The target is RidA from Rhodobacterales, an enamine deaminase, and the sequence used here may be a single domain of it.

Target sequence: MNRTIQTNKAPPSFSAYSQAVEVPAHARTVYVSGQVGADADGRIPEDPETQHVLAWRNVFAILEAAGMAKTDIVDVFAIVTSQEGVKTFREVRDRMFDGHLACSTIMIAGLASPDWKIEIAVRAARVD

The binder is an 83-residue helical minibinder.

Starting sequence: GRFERLVKKLEKLMKRAAELAEKAAEAGNTQVANQAEGLYNLMATYLQNAEDVDEEAVDYFELAVKIYAKQLKKLEEKFEKAQ

Modelled complex:
Amino acid sequence: MNRTIQTNKAPPSFSAYSQAVEVPAHARTVYVSGQVGADADGRIPEDPETQHVLAWRNVFAILEAAGMAKTDIVDVFAIVTSQEGVKTFREVRDRMFDGHLACSTIMIAGLASPDWKIEIAVRAARVD
Amino acid sequence: GRFERLVKKLEKLMKRAAELAEKAAEAGNTQVANQAEGLYNLMATYLQNAEDVDEEAVDYFELAVKIYAKQLKKLEEKFEKAQ
Repeated sequence: MNRTIQTNKAPPSFSAYSQAVEVPAHARTVYVSGQVGADADGRIPEDPETQHVLAWRNVFAILEAAGMAKTDIVDVFAIVTSQEGVKTFREVRDRMFDGHLACSTIMIAGLASPDWKIEIAVRAARVD
Repeated sequence: GRFERLVKKLEKLMKRAAELAEKAAEAGNTQVANQAEGLYNLMATYLQNAEDVDEEAVDYFELAVKIYAKQLKKLEEKFEKAQ
């Protein structure tokens, strides 16, 4: 089983995420390529919050294909394009994860297209 | 001492988080219930591993208690607004 690591020998996490997650040596691991907020037709909705929701749905669909659930996510790497995007990311994540707390990195940067407001890459692990 | 007072503060926050999780579950507010349970578990793991090794480690512990208190207060307010 994945194990949360916390210590007071380093600064605490500044929001609701783990300082580390330990994955057992015998767990299988899935690396999900960065997902943008594309819909089923490959279109990018103009609304940033809709893009955030779609990006997570795309991640969850890929995990389902790998026989995993969102609770198997151990690490989230997210790129947003603005400070407003960081706020939206936290709000949407909290809504969609139901309190599951993985390691998390959020970066503000430009993405491969100016239309893209978010890209989410995750690592998941489980012992079958 | 200072470390022991911080332990007691964190234990009180954990009790508040458990109570919030229970109240939210009874109210059918699954999102808040799960978030409160997650916050409880994060604090419990923190407390289990906390060490009184030097002043810097205790400073980090104090900062952690403040951060957890703020997060719990926000979650309690979220629950109250949903009622």

The site has two parts. One is a long loop near the target's N-terminus, roughly Q6 to S18, with polar residues at its start and a proline pair, P11 and P12, in the middle. The other includes helical residues D94 and R95 and the following loop, with D98, G99 and L101. The starting binder faces these with helix 2, helix 3 and the loop between them.

All structures and outcomes here are computed rather than measured, so every statement about binding is a prediction from a modeled interface. Each trial makes one substitution in the parent, the best design up to that point.

## Trial 1: A64R

A64, in binder helix 3, rests against target P12. For this binder, A64R is predicted to hinder binding. The arginine still touches P12, and binder V53 and F61 gain contacts, but I67 leaves P12 and helix 2 loses packing on target Q6 and D98. A long, charged side chain probably fits poorly where a methyl group sufficed.

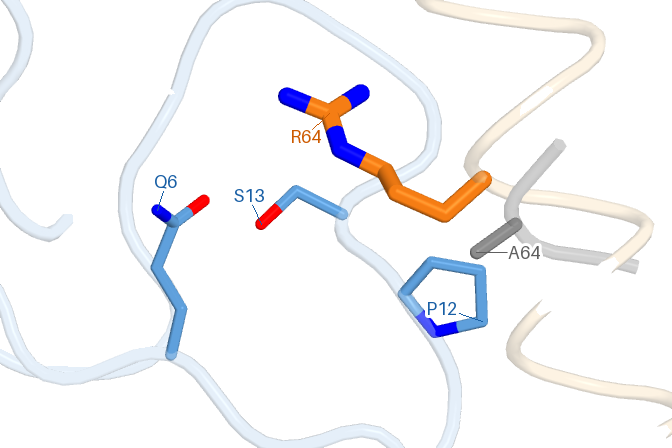
Close-up of A64R near target Q6, P12 and S13, with the old side chain in gray, the new one in orange and target residues in blue. These views use one predicted model apiece and draw its polar contacts as dashes; a bond that most other predictions lack is treated as absent in the text.

## Trial 2: F61Y

F61, also in helix 3, only grazes target N8. Relative to the parent, F61Y seems to disfavor complex formation in the model. The tyrosine packs on N8, but the binder shifts: helix 2 rearranges its contacts around target D94, R95 and G99, and binder Y46 leaves target T7 and N8. The local gain apparently does not repay the displacement.

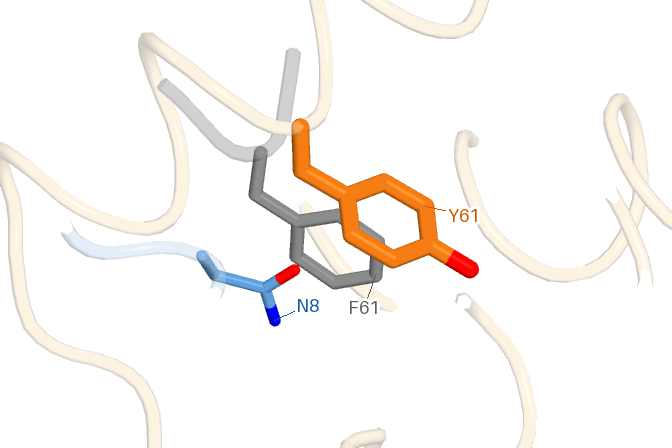
Close-up of F61Y with target N8.

## Trial 3: Y60K

Y60, in helix 3, lies along the target loop from N8 through P12. Once Y60K is made, the binder is expected to grip the target more loosely than the parent does. The lysine reaches only A10 and P11. Aromatic rings stack well against prolines, and a thin, flexible chain likely cannot replace that broad surface.

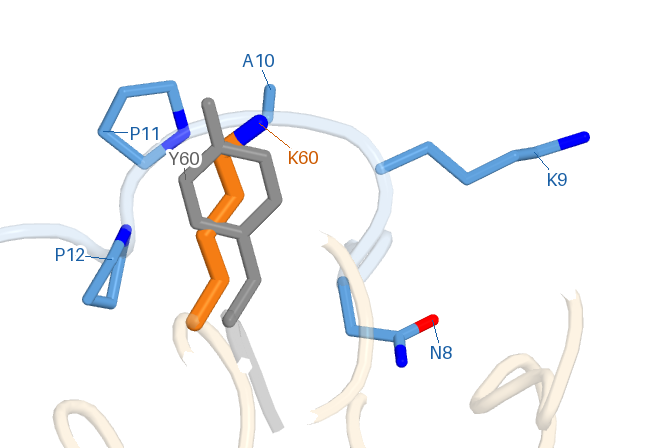
Close-up of Y60K with target N8, K9, A10, P11 and P12.

## Trial 4: A50Y

A50 sits in the binder loop between helices 2 and 3, just brushing target N8. A50Y is predicted to hinder binding. The tyrosine makes no better contact, while binder Y46 loses target T7 and binder N49 loses its hydrogen bond to the target Q6 backbone. The added bulk seems to unsettle its neighbors for no return.

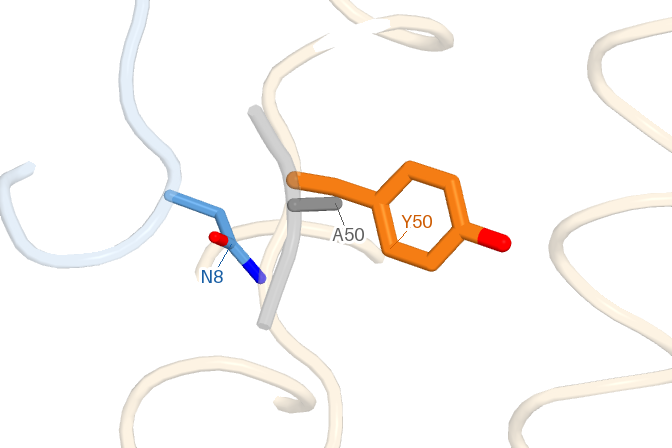
Close-up of A50Y with target N8.

## Trial 5: N34D

N34, in helix 2, packs against target D98. Relative to the parent, N34D seems to leave predicted complex formation essentially unaffected, so it is not kept. The aspartate packs on D98 just as the asparagine does. Neighboring acids might be expected to repel, but the similar shape, perhaps with water screening the charges, appears to be enough.

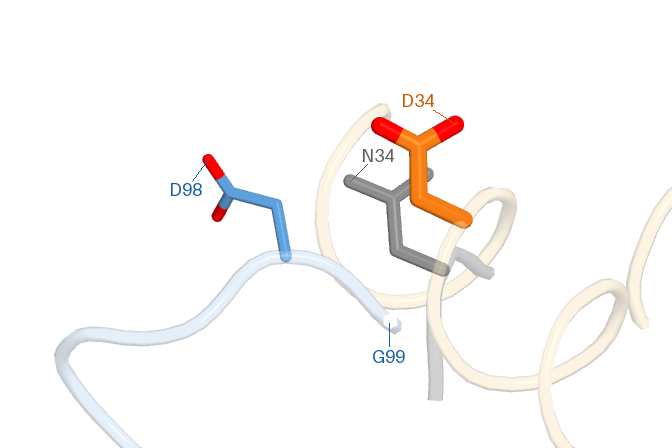
Close-up of N34D with target D98 and G99.

## Trial 6: A57L

A57, in helix 3, packs on target N8 and forms a backbone hydrogen bond with it. With A57L, the binder is expected to hold the target more loosely. The leucine preserves those interactions and adds packing on target K9, so the contacts do not explain the decline. A larger side chain may simply be cramped here.

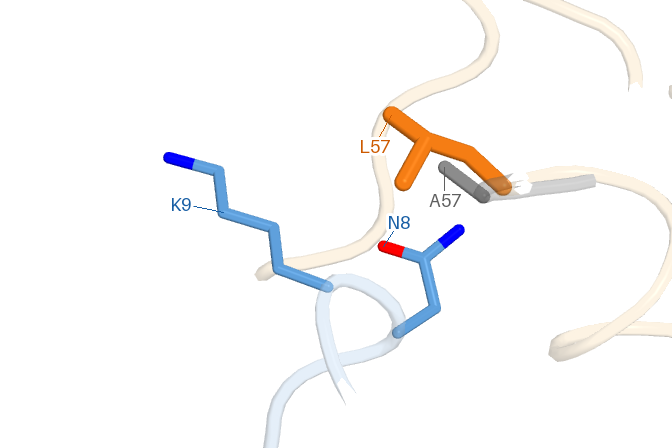
Close-up of A57L with target N8 and K9.

## Trial 7: Y60W

Binder Y60 covers target N8, K9, A10, P11 and P12. For this binder, Y60W is predicted to help binding, and the variant becomes the parent. The tryptophan gives up K9 but keeps the rest of that stretch. Taken with the lysine result, this suggests that a broad, flat face over the prolines matters more than how many residues are touched.

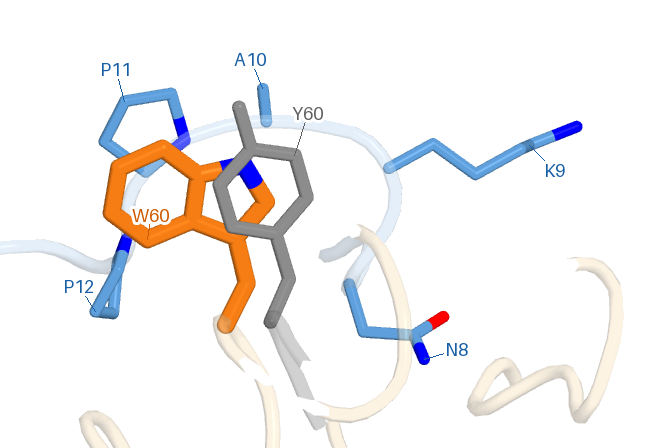
Close-up of Y60W with target N8, K9, A10, P11 and P12.

## Trial 8: Q31W

Q31, in helix 2, packs on target R95. Relative to the new parent, Q31W seems to disfavor the modeled complex. The tryptophan moves to target D94, packing on it and hydrogen bonding to its backbone. Binder Q35 gains a bond to the target F97 backbone, but binder N34 loses the one it makes to D98 in the parent. The large ring probably forces a poorer fit at this polar edge.

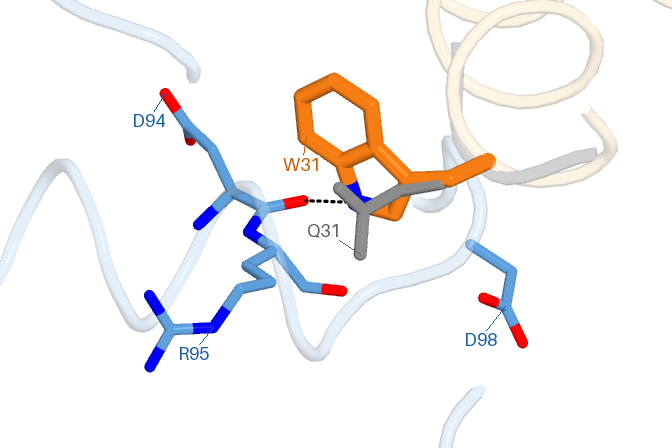
Close-up of Q31W with target D94, R95 and D98.

## Trial 9: Y46N

Y46, in helix 2, spans target Q6, T7 and N8. Once Y46N is made, the predicted grip is far looser than the parent's. The asparagine hydrogen bonds to Q6 but supplies none of the ring's packing. Binder Y68 also loses its bond to Q6, and binder E51 its packing on target K9. The ring likely both covers the loop and steadies the contacts around it.

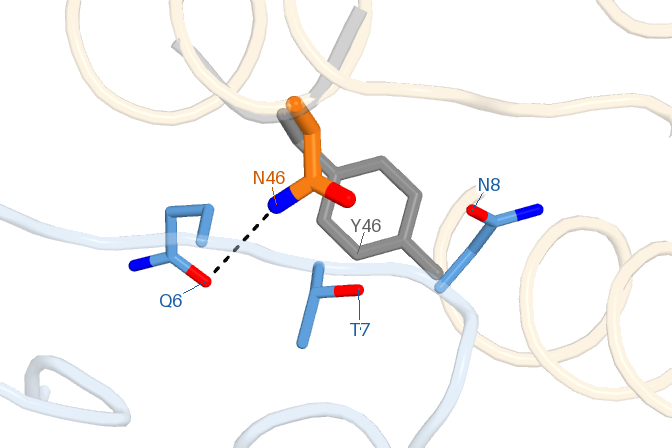
Close-up of Y46N with target Q6, T7 and N8.

## Trial 10: E51Y

E51, in the binder loop, has a backbone hydrogen bond with target N8, and both packs on target K9 and forms a salt bridge with it. E51Y is predicted to hinder binding severely. The tyrosine retains the backbone bond and the packing, and small gains appear elsewhere, but the salt bridge is gone. That points to charge pairing as the glutamate's main contribution.

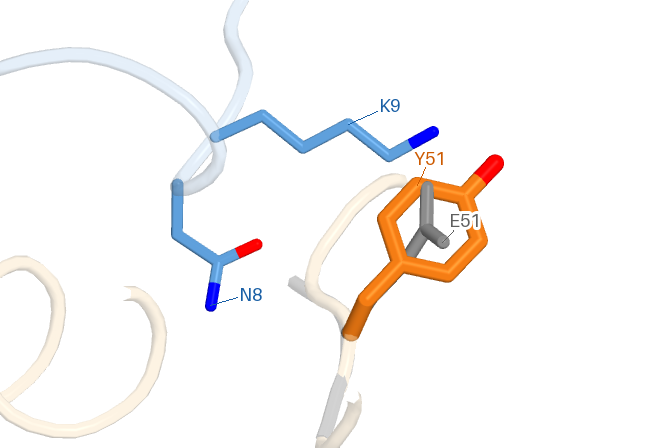
Close-up of E51Y with target N8 and K9.

## Trial 11: L42R

L42, in helix 2, packs on target Q6 and L101, linking the two parts of the site. In the model, L42R seems to disfavor complex formation. The arginine keeps L101 and has a backbone hydrogen bond with Q6, but no longer packs on Q6, and binder Y46 loses target T7. A compact hydrocarbon probably suits this spot better than a long, charged chain.

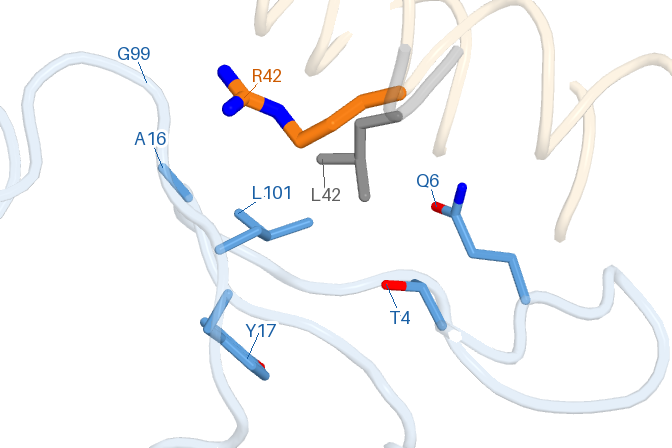
Close-up of L42R with target T4, Q6, A16, Y17, G99 and L101.

## Trial 12: G38F

G38, in helix 2, makes only glancing contact with target G99 and L101. After G38F, the binder is expected to grip less tightly than the parent. The phenylalanine packs on target G99, H100 and L101, while binder Q31 loses target R95. What looks like an empty space may be the clearance that lets the helix sit close.

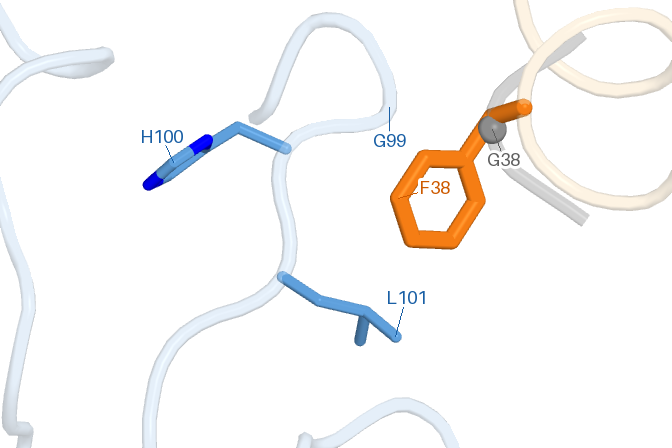
Close-up of G38F with target G99, H100 and L101.

## Trial 13: Q71E

Q71, in helix 3, packs on target S15. For this binder, Q71E is predicted to help binding, and it joins Y60W in the parent. The glutamate keeps S15, and binder L42 gains packing on target A16. The new charge also lies close to target D94, which should be unfavorable. Better seating of L42 may compensate, but the contacts do not fully explain the gain.

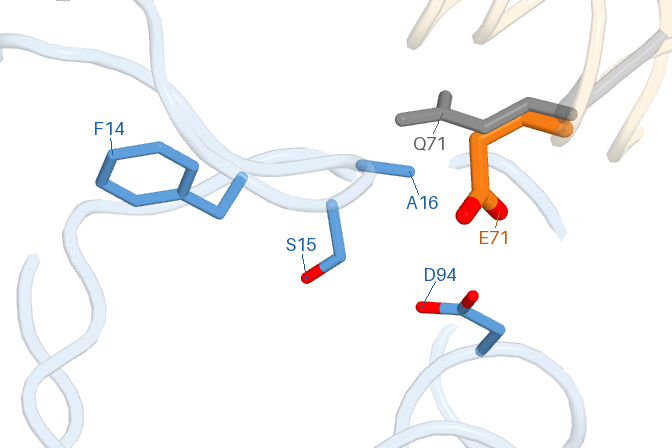
Close-up of Q71E with target F14, S15, A16 and D94.

## Trial 14: A44S

A44, in helix 2, has no steady contact with the target. Relative to the parent, A44S seems to make little difference to the predicted complex, and alanine stays. The serine makes no lasting contact either, as one would expect of a modest change away from the interface.

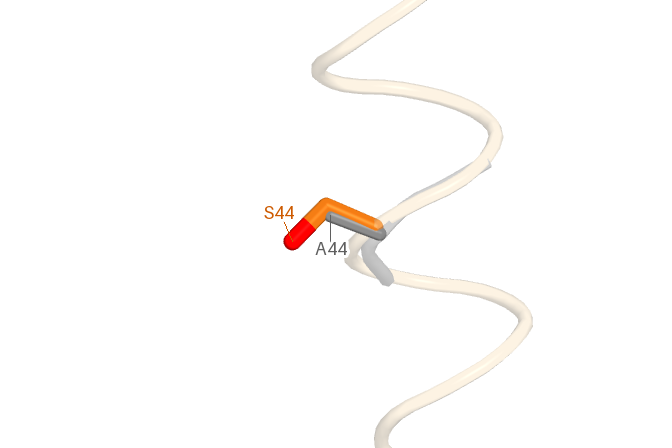
Close-up of A44S, with no target residue near enough to be drawn.

## Trial 15: A64R

Binder A64 still rests on target P12, now in a parent carrying W60 and E71. Once A64R is made here, the binder is expected to grip far more loosely. The arginine keeps P12 and hydrogen bonds to the backbone of target S13 and S15. However, helix 2 loses interactions with target Q6, R95 and D98. As in the first trial, making room for arginine appears to cost contacts across the site.

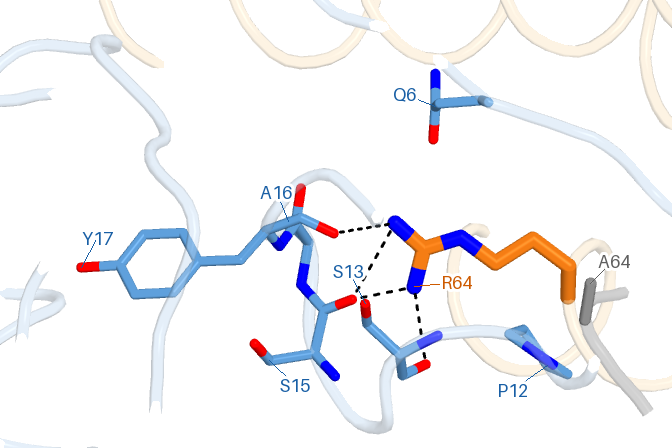
Close-up of A64R with target Q6, P12, S13, S15, A16 and Y17.

## Trial 16: F3H

F3, in binder helix 1, has only a faint contact with target N8. F3H is predicted to hinder binding severely. The histidine makes no steady contact, the binder shifts much as it does with F61Y, and binder L42 loses target Q6 and A16. The phenylalanine may support the binder's own helical packing, and so position the interface indirectly.

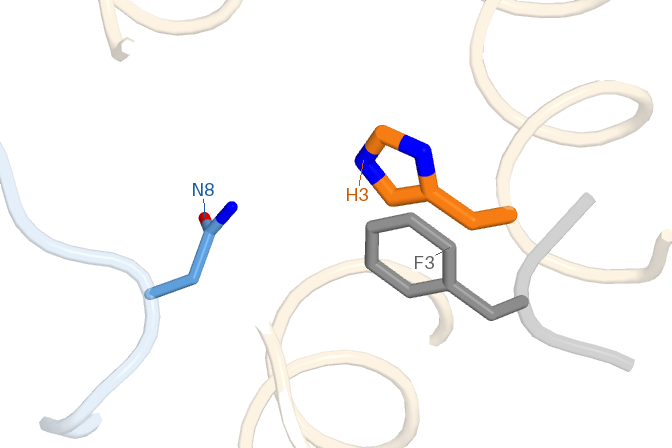
Close-up of F3H with target N8.

## Trial 17: Q31S

Binder Q31 packs on target R95 in the parent. Relative to that parent, Q31S seems to favor complex formation in the model, and it is kept. The serine only skims target R95 and D98. Binder Q35 trades its hydrogen bond to the target D94 backbone for packing on D94, and binder E51 loses packing on target K9 but keeps the salt bridge. The contacts alone do not explain the gain, although the tryptophan result also suggests that less bulk suits this edge.

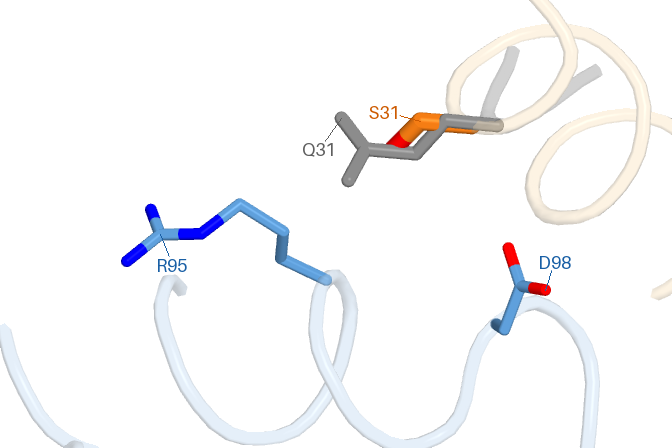
Close-up of Q31S with target R95 and D98.

## What the target wants

The best design carries Y60W, Q71E and Q31S. It is predicted to bind far better than the starting design, with a confidently modeled interface.

Final sequence: GRFERLVKKLEKLMKRAAELAEKAAEAGNTSVANQAEGLYNLMATYLQNAEDVDEEAVDWFELAVKIYAKELKKLEEKFEKAQ

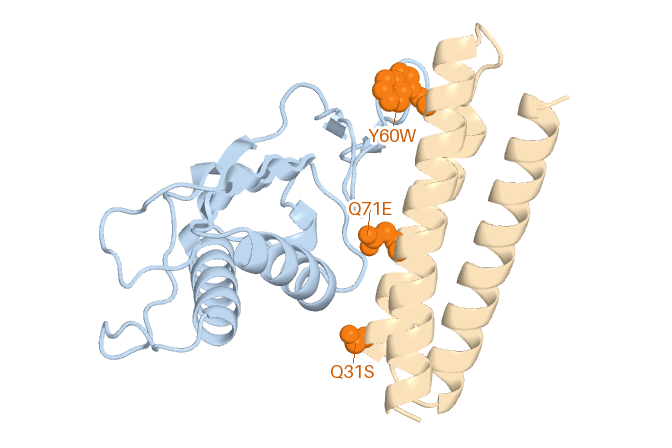
The whole final complex, with the target in pale blue, the binder in pale orange and side chains that differ from the start as orange spheres.

The predictions favor a binder that covers the target's N-terminal loop with aromatic rings and pairs with its lysine. On the binder, that means tyrosine at 46 across target Q6 to N8, tryptophan at 60 over P11 and P12, and glutamate at 51 opposite K9. Leucine at 42 links target Q6, A16 and L101. Glutamate at 71, beside target S15, is also preferred, for less certain reasons. Binder N49 and Y68 hydrogen bond to target Q6, and L63 and I67 pack on P12, though none of these is tested by substitution.

Around those anchors, the predictions favor small binder side chains: serine at 31, glycine at 38 and alanine at 50, 57 and 64. They argue against adding bulk there, even when it brings new contacts, and against long basic residues at 42, 60 and 64. They also favor leaving binder F3 and F61 alone, since changing either moves the whole binder despite how little each touches the target.